The target is a DUF1330 domain-containing protein from Parvibaculaceae, and the sequence used here may be one domain of it. The binder is an 87-residue minibinder.

Target sequence: MPSQITHPVEDRIARIMTAYAEHPEGSVPTKAQWDMLAGLPDTATVALINHFRFRERAVYPDGRATELNGHEAFGLYTAVSGDALTRAGGHFLMMSLPAGTLIGDDAQWDLVAIGQYQNPQGIFAIFEDPEYRDCFIHRTAALAAQRVSLCTM

Starting binder: MTKKEKKAILKMAVQIIAYANPKADILVFFSPDSETGKITPYEGERKDAVEEIKKFKEYIKNNPDLGDDKEELEKLIDEFLEKIEKV

Structure prediction before any mutation:
């Protein structure tokens, strides 16, 4: 039995992707995007710059009926994900409803949030958190669009 | 919508207020609608927004469904109101 498995990060990514397989394309990182995160130095402080646009009405990928609009469903996600961020060693730098678009006239974002992690492992850890995994469906249900930029600090 | 879900949505709305810029001339956040109690977007000039946040605090104070969370949410609002008052 090989005691040193040659691709532990690839196995980790595969397990995460399996756990989030019910979420549609664009809701979770792709394999290539996970590989990009895995390529960062372990000591790099990282930030996720999140731009969110809410659906008018939440649409759950499991087909459940709901009376929630998008920002209400997002609140169900943040109620759990805030604690998960802290457990992963992260914290918010910013969380704000934009007043509007200053430059460019085609994007209308409803919420901008910047989360900082001590290193890239925190992002793997939050996705592996069982409570985060279970509440993620509310994020998927809430969002008509999103853009999440990964930055080193 | 269950009581737990209503609390979760209120907590998000209060967190957004807590992160707002106390020096801003225009504030944008989520607030309870006075007629329905539904949490909806609010935008207003500083003086009007401060009054809206004070109404939000009264909504929290008078909400029987918040239980143990009431004190924490009021504290976050008070901390923001103190910051905006110093500006």
């Amino acid at each position: 039995m090989p005691s040193q498995i040659t691709h532990p990060v690839e196995d980790r990514i595969a397990r995460i992707m399996t756990a989030y397989a019910e979420h549609p394309e664009g809701s979770v990182p792709t394999k290539a995007q996970w590989d990009m995160l895995a390529g960062l130095p372990d000591t790099a402080t990282v930030a996720l710059i999140n731009h969110f646009r809410f659906r008018e009405r939440a649409v759950y990928p499991d087909g459940r009926a709901t009376e929630l609009n998008g920002h209400e469903a997002f609140g169900l996600y943040t109620a759990v994900s805030g604690d998960a961020l802290t457990r992963a060693g992260g914290h918010f730098l910013m969380m704000s409803l934009p007043a509007g678009t200053l430059i460019g006239d085609d994007a209308q974002w409803d919420l901008v949030a910047i989360g900082q992690y001590q290193n890239p492992q925190g992002i793997f850890a939050i996705f592996e958190d069982p409570e985060y995994r279970d509440c993620f469906i509310h994020r998927t249900a809430a969002l008509a669009a999103q853009r999440v930029s990964l930055c080193t600090m | 919508m269950t009581k737990k879900e209503k609390k979760a949505i209120l907590k998000m709305a209060v967190q957004i207020i807590a992160y707002a810029n106390p020096k801003a001339d225009i504030l944008v956040f989520f607030s309870p609608d006075s007629e329905t109690g539904k949490i909806t977007p609010y935008e207003g000039e500083r003086k009007d927004a401060v009054e809206e946040i004070k109404k939000f605090k009264e909504y929290i104070k008078n909400n029987p469904d918040l239980g143990d969370d009431k004190e924490e949410l009021e504290k976050l609002i008070d901390e923001f109101l103190e910051k905006i008052e110093k500006v």

The site on the target takes in a helical stretch (His71, Glu72, Phe74, Gly75, Leu76, Thr78 and Ala79), strand residues (Phe54, Phe92 to Met95, and Leu111) and loop residues (Glu67 to Asn69, and Leu97).

Every structure and every change in binding described here is predicted, not measured. Each candidate makes one or two replacements in the reference, which is the best design so far and begins as the starting binder.

## Binder Glu5 and Ile60

What effect do E5Q and I60M together have on binding? An unfavourable one: predicted binding suffers, and neither is kept.

In the binder's first helix, Gln5 rests against the target's Leu76 just as Glu5 does, though without the charge. Position 60, in the second helix, has no lasting contact with the target either way. The contacts do not explain the loss, and either replacement could be responsible.

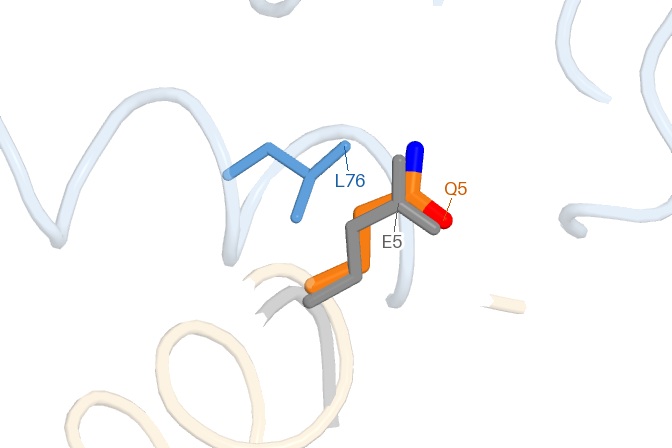
E5Q beside the target's Leu76, with the old side chain gray, the new one orange and target residues blue, as in all the close-ups. Each close-up shows one of several predicted models, with close polar atoms joined by dashes; the text goes by what most predictions agree on, which may be fewer bonds.

## Binder Phe30

Would F30P tighten or loosen the grip on the target? Loosen it, by prediction, so the reference stands.

Phe30, in the binder's first strand, lies against the target's His71 and Leu97. With proline, the binder cannot be placed reliably on the target. Proline lacks both the broad aromatic face and the backbone NH that strands use for pairing, and either loss could matter.

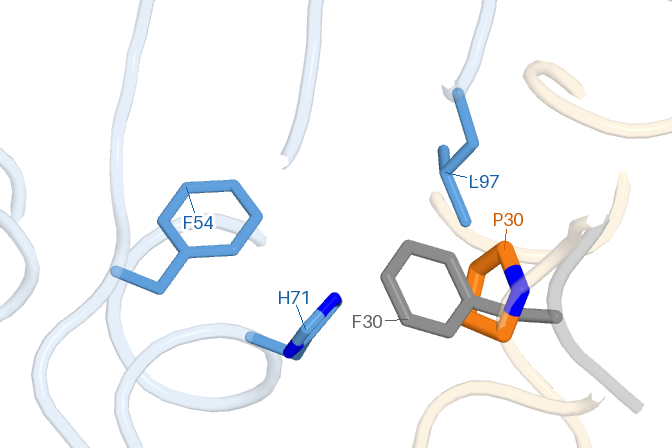
F30P with the target's Phe54, His71 and Leu97.

## Binder Phe29

Is binding impaired by F29W? Yes, it is predicted to be, and Phe29 stays.

This strand residue only grazes the target's Leu97, yet tryptophan leaves the binding arrangement uncertain. With so little direct contact to lose, the larger ring may instead be disturbing the binder's own packing.

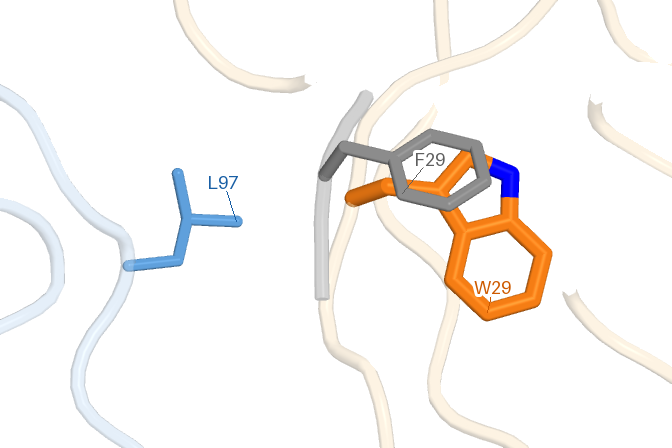
F29W near the target's Leu97.

## Binder Met12

Does M12F affect how the binder holds the target? It seems to: predicted binding improves, and this candidate becomes the reference.

Met12, in the first helix, sits against the target's Phe74, Gly75 and Thr78. Phe12 keeps these partners and also reaches Leu111. Glycine has no side chain, so Gly75 leaves room on the target's helix, and a flat, rigid ring probably fills this largely nonpolar space better than flexible methionine.

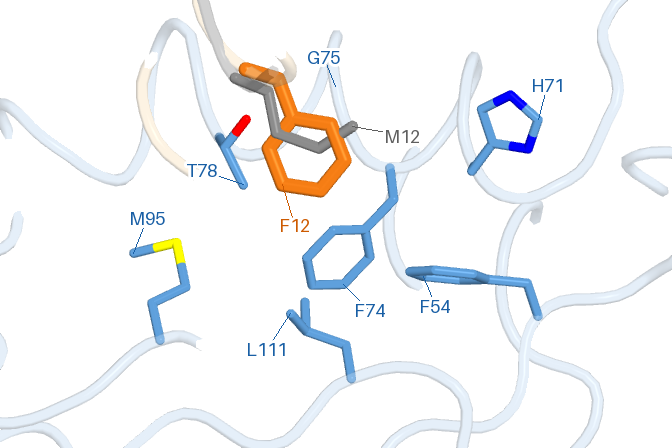
M12F among target residues including Phe74, Gly75, Thr78 and Leu111.

## Binder Val28

Is V28H a neutral change as far as binding goes? Yes, roughly neutral in the prediction, so the reference keeps valine.

Val28, in the first strand, touches the target's Leu97. Histidine does too, and extends to Ala99. The added contact may simply offset the cost of putting a more polar side chain beside leucine.

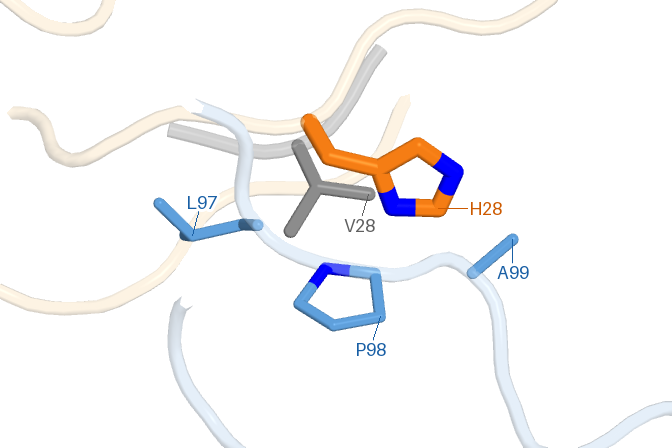
V28H beside the target's Leu97, Pro98 and Ala99.

## Binder Glu5 and Phe12

How does binding respond to E5K with F12N? Very unfavourably: predicted binding suffers badly, and both are discarded.

In the reference, Glu5 meets the target's Leu76, while Phe12 fits against Phe74, Gly75, Thr78 and Leu111. The candidate has no dependable bound structure. Small, polar asparagine looks a poor substitute for the ring, but the charge reversal at position 5 may share the blame.

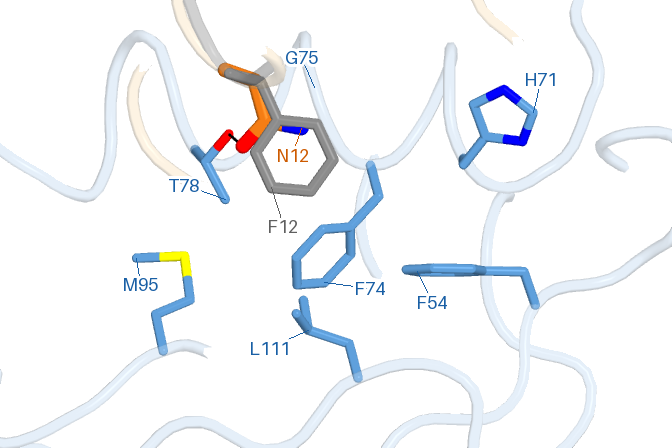
F12N with target residues including Phe74, Gly75, Thr78 and Leu111.

## Binder Ala8

Would A8I tighten or loosen the grip? It is expected to loosen it greatly, so alanine remains.

Ala8, in the first helix, nestles against the target's Leu76. Isoleucine keeps that contact and adds Ala79, but touching more need not mean fitting better. The binder's and target's helices probably approach so closely here that a branched side chain crowds them.

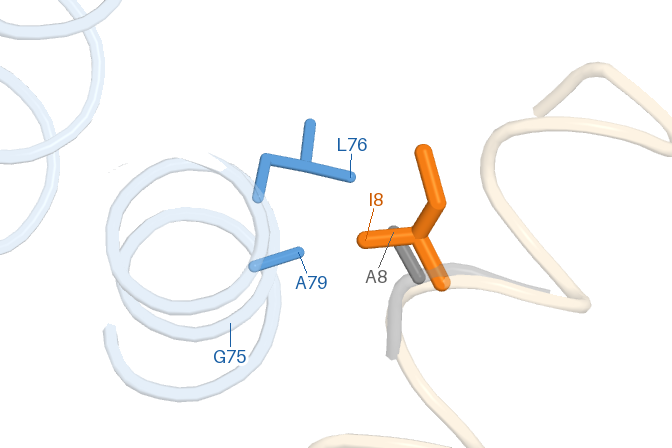
A8I facing the target's Gly75, Leu76 and Ala79.

## Binder Ala8 and Lys38

Is binding impaired by A8H with K38V? Yes, severely in the prediction, and the reference is unchanged.

Histidine puts a ring where Ala8 meets the target's Leu76. Valine removes the charge that lets Lys38, in the second strand, form a salt bridge with the target's Glu72. No convincing complex emerges. Crowding at position 8 would agree with the isoleucine result, though the two effects cannot be separated.

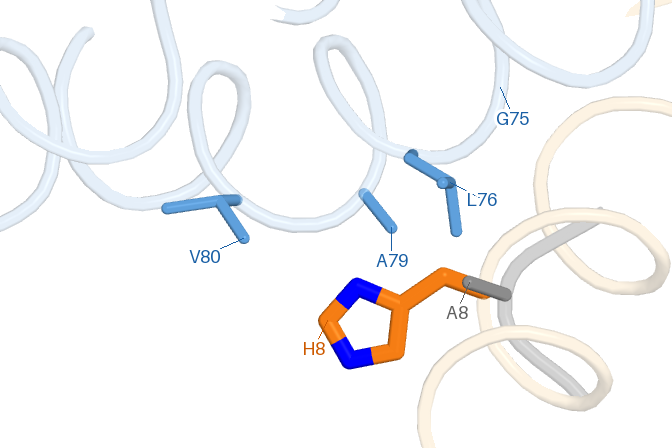
A8H facing the target's Gly75, Leu76, Ala79 and Val80.

## Binder Phe12

Does F12Y make a difference to binding? It seems to: modelled binding weakens, so phenylalanine stays.

Tyr12 still lies on the target's Phe74, Gly75 and Thr78 but loses Leu111. Elsewhere, the binder's Ile39 gives up its backbone hydrogen bond to the target's His71, while Lys38 gains a bond to the backbone of the target's Glu67. The added hydroxyl probably suits this nonpolar space poorly and shifts the binder.

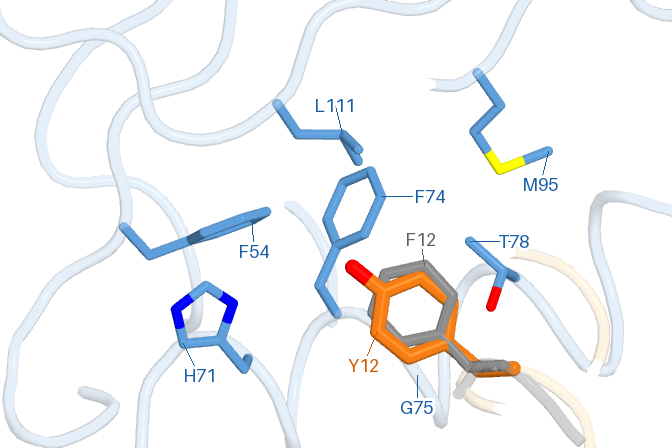
F12Y among target residues including His71, Phe74, Gly75, Thr78 and Leu111.

## Binder Ile9 and Tyr19

Is I9R with Y19L a neutral change? No, it is predicted to be detrimental, and neither is carried forward.

Both lie in the first helix. Ile9 touches the target's Glu72 and Leu76, whereas arginine forms a salt bridge with Glu72 and lets go of Leu76. Tyr19 covers the target's Phe92 and Met95, whereas leucine reaches only Met95. The binder's strands gain contacts with the target's Phe54, Glu67 and Asn69, but the lost nonpolar packing apparently outweighs these and the salt bridge.

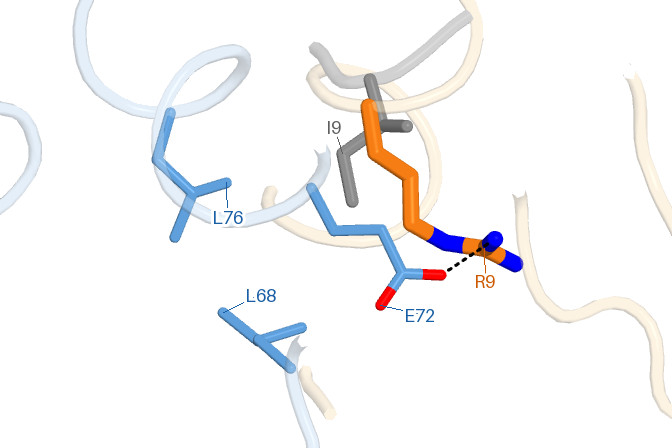
I9R with the target's Leu68, Glu72 and Leu76.

## Binder Phe12 and Phe29

What is the effect of F12Y combined with F29H? Strongly unfavourable: computed binding falls sharply, and the pair is dropped.

Tyr12 now hydrogen-bonds to the target's His71 but again misses Leu111, and His29 loses phenylalanine's faint touch on Leu97. The binder's Gln15 leaves the target's Met95, and Ile39 loses its bond to His71, although Lys38 and Pro41 gain contacts. F12Y alone costs less, which suggests that F29H adds harm, perhaps by unsettling the binder's strand.

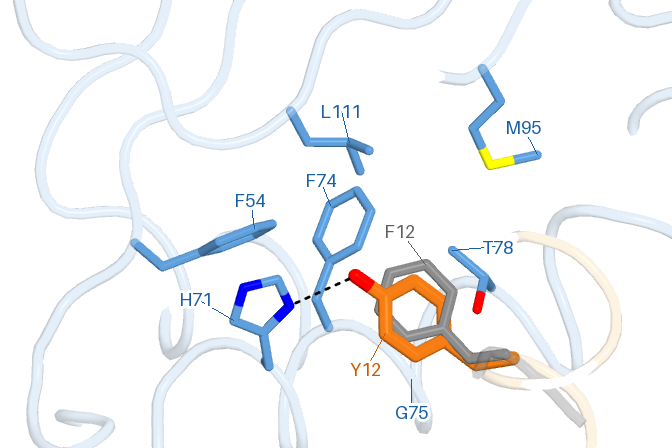
F12Y with target residues including His71, Phe74, Gly75, Thr78 and Leu111.

## Binder Phe30 and Lys38

Would F30Y with K38Y tighten or loosen the hold? The prediction is that it loosens, so the reference stays.

Tyr30 makes no lasting contact with the target, where Phe30 touches His71 and Leu97. Tyr38 leans on His71 but cannot replace lysine's salt bridge with Glu72. The candidate thus gives up both nonpolar packing and a charge pair, and either could account for the decline.

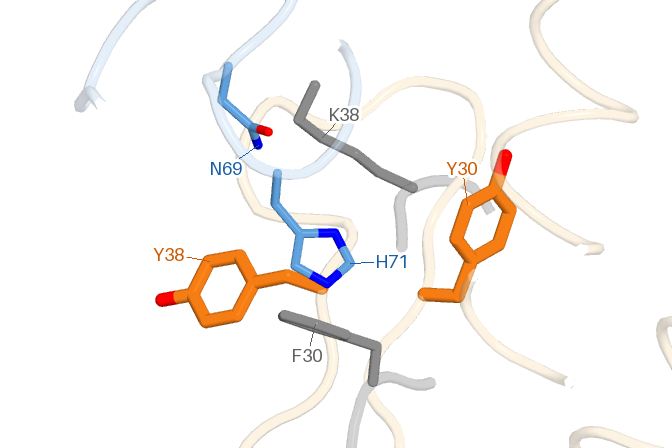
F30Y and K38Y near the target's Asn69 and His71, with the old binder laid onto the new pose.

## Binder Phe30, with Phe12 present

Is binding impaired by F30P now that the reference carries Phe12? Yes, predicted binding is again impaired, and Phe30 is retained.

This time Pro30 does sit against the target's His71 and Leu97. However, the backbone hydrogen bond from the binder's Ile39 moves from His71 to Asn69, while Phe12 picks up His71 and Lys38 bonds to the Glu67 backbone. The smaller ring seems to let the interface settle into a less favourable fit.

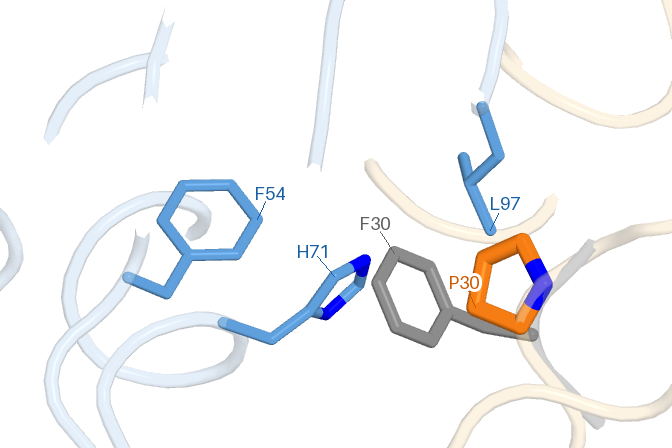
F30P beside the target's Phe54, His71 and Leu97.

## Binder Tyr19 and Ile39

Do Y19F and I39V together affect binding? They seem to: modelled binding improves, and both enter the new reference.

Phe19 keeps tyrosine's contacts with the target's Phe92 and Met95 and adds Met94. Losing the hydroxyl plausibly lets the ring settle on this nonpolar strand. Val39, in the binder's second strand, preserves the backbone hydrogen bond to the target's His71. The visible change is at position 19, but the gain belongs to the pair.

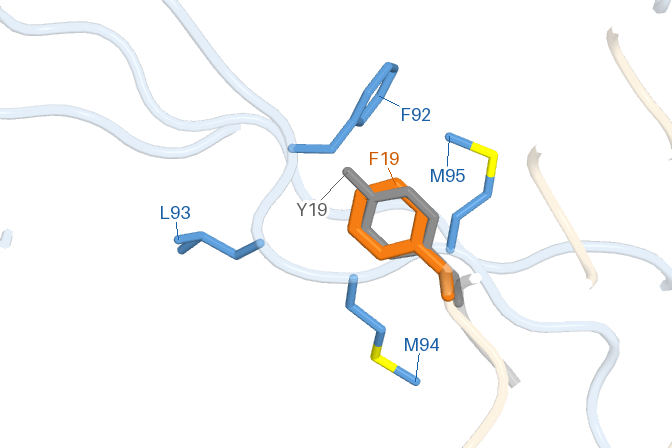
Y19F against the target's Phe92, Leu93, Met94 and Met95.

## Binder Phe19 and Ser31

Is F19Y with S31V neutral for binding? No, the prediction finds it detrimental, and the reference holds.

Restoring tyrosine keeps the target's Phe92 and Met95 in contact but loses Met94. Position 31, in the first strand, has no persistent target contact as serine or valine. This supports a preference for phenylalanine at position 19, although S31V could be acting through the binder's fold.

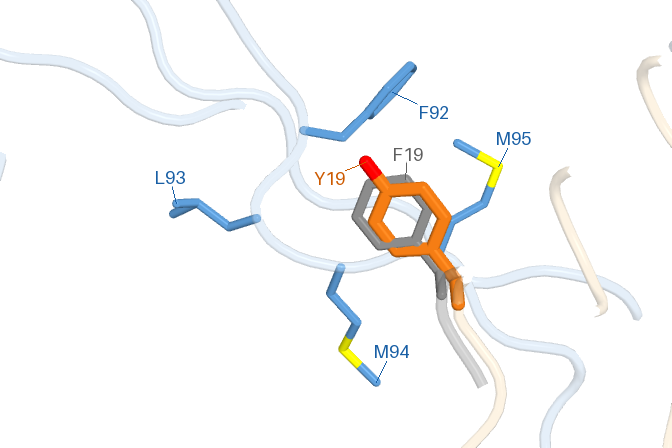
F19Y against the target's strand from Phe92 to Met95.

## Binder Phe29 and Phe30

What do F29Y and F30D do to binding? Predicted binding suffers heavily, so both phenylalanines stay.

Phe29 only brushes the target's Leu97, while Phe30 rests on His71 and Leu97. With both replaced, the binder's position becomes uncertain. Aspartate brings a charge to a largely nonpolar contact and is a poor strand former, which may explain much of the loss, though tyrosine could contribute.

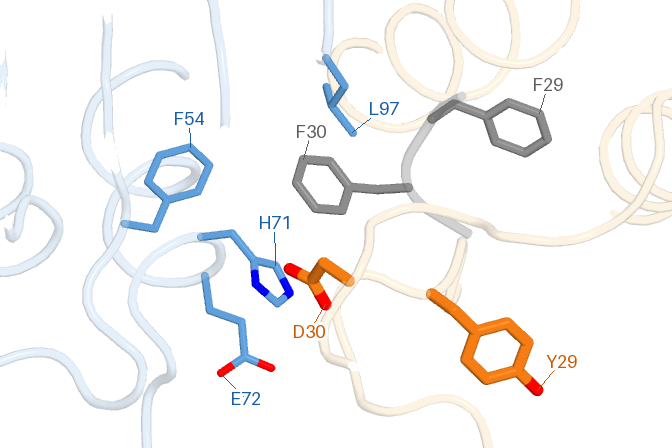
F30D and F29Y near the target's Phe54, His71, Glu72 and Leu97, with the candidate laid onto the earlier design's pose.

## Binder Ile16

Would I16K tighten or loosen the grip? Loosen it considerably, according to the prediction, and isoleucine is kept.

Ile16, in the first helix, lies against the target's Met95 and Leu97. Lysine holds on to Leu97 but trades Met95 for His71. Along the binder, Met1, Gln15 and Phe19 lose the target's Leu68, Met95 and Phe92 respectively, while Ile9 and Phe12 gain contacts. A charge in this greasy patch probably forces the helix to shift.

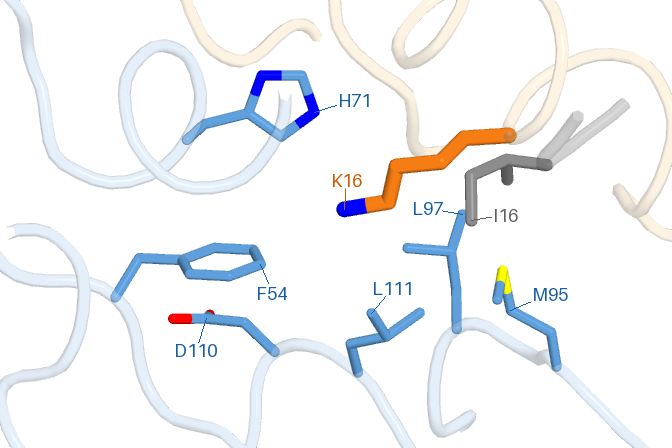
I16K among target residues including His71, Met95 and Leu97.

## Binder Glu5

Is binding impaired by E5G? Yes, the computed impairment is large, and Glu5 remains.

Glutamate's side chain lies along the target's Leu76, which glycine hardly reaches. Glycine also tends to destabilise helices, so packing and helix stability may both suffer. Since glutamine keeps the contact in a candidate that also fares worse, touching Leu76 may not be all that matters.

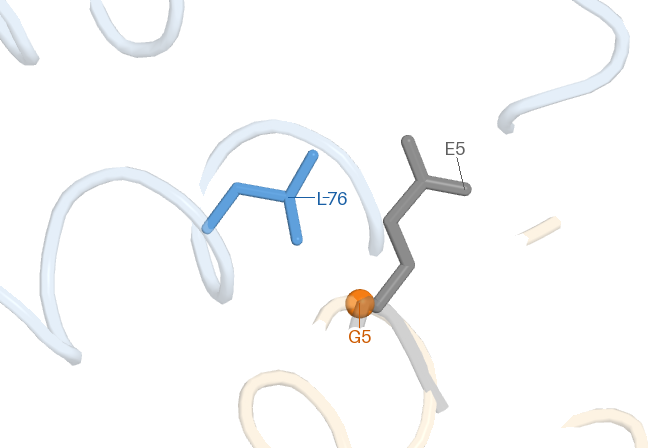
E5G beside the target's Leu76.

## Binder Lys38

Does K38R affect how the binder engages the target? It seems to: predicted binding improves, and the candidate becomes the reference.

Arg38 keeps lysine's salt bridge with the target's Glu72 and adds a hydrogen bond to the backbone of Glu67. Lysine reaches that backbone in some weaker candidates, so the bond alone is no guarantee. Arginine's broad guanidinium group probably serves both partners more readily, with the rest of the interface intact.

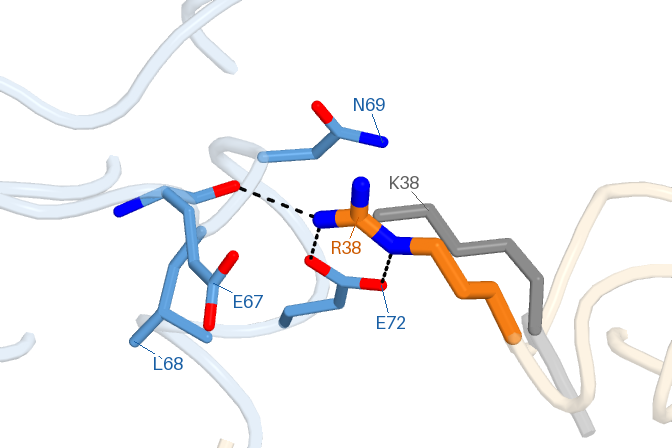
K38R with the target's Glu67, Leu68, Asn69 and Glu72.

## What the target asks of a binder

The best design carries M12F, Y19F, K38R and I39V. It is predicted to bind far better than the starting binder, and its interface is modelled with confidence.

Final binder: MTKKEKKAILKFAVQIIAFANPKADILVFFSPDSETGRVTPYEGERKDAVEEIKKFKEYIKNNPDLGDDKEELEKLIDEFLEKIEKV

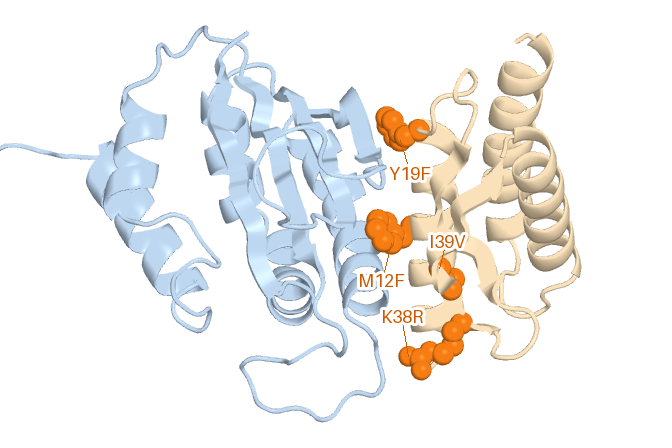
The final complex, with the target pale blue, the binder pale orange and the side chains that differ from the start shown as orange spheres.

The predictions favour a largely nonpolar face on the binder's first helix. Phe12 fits against the target's Phe74, Gly75, Thr78 and Leu111, Ile16 covers Met95 and Leu97, and Phe19 lies along Phe92 to Met95, with Gln15 also touching Met95. Around the target's Leu76, they favour a small residue at binder position 8, flanked by Glu5 and Ile9.

On the binder's strands, they favour Phe30 against the target's His71 and Leu97, and keeping Phe29 despite its slight contact. Position 28 accepts valine or histidine. The preferred polar anchors are Arg38, which engages the target's Glu72 and Glu67, and the backbone of residue 39, bonded to His71.

The predictions argue against glycine at binder position 5, bulk at 8, a hydroxyl on the ring at 12, lysine at 16, tryptophan at 29 and proline at 30. From paired replacements, they more tentatively discourage tyrosine at 19, polar side chains at 30 and losing the positive charge at 38. Throughout, they favour side chains that suit the local space and chemistry over those that merely touch more of the target.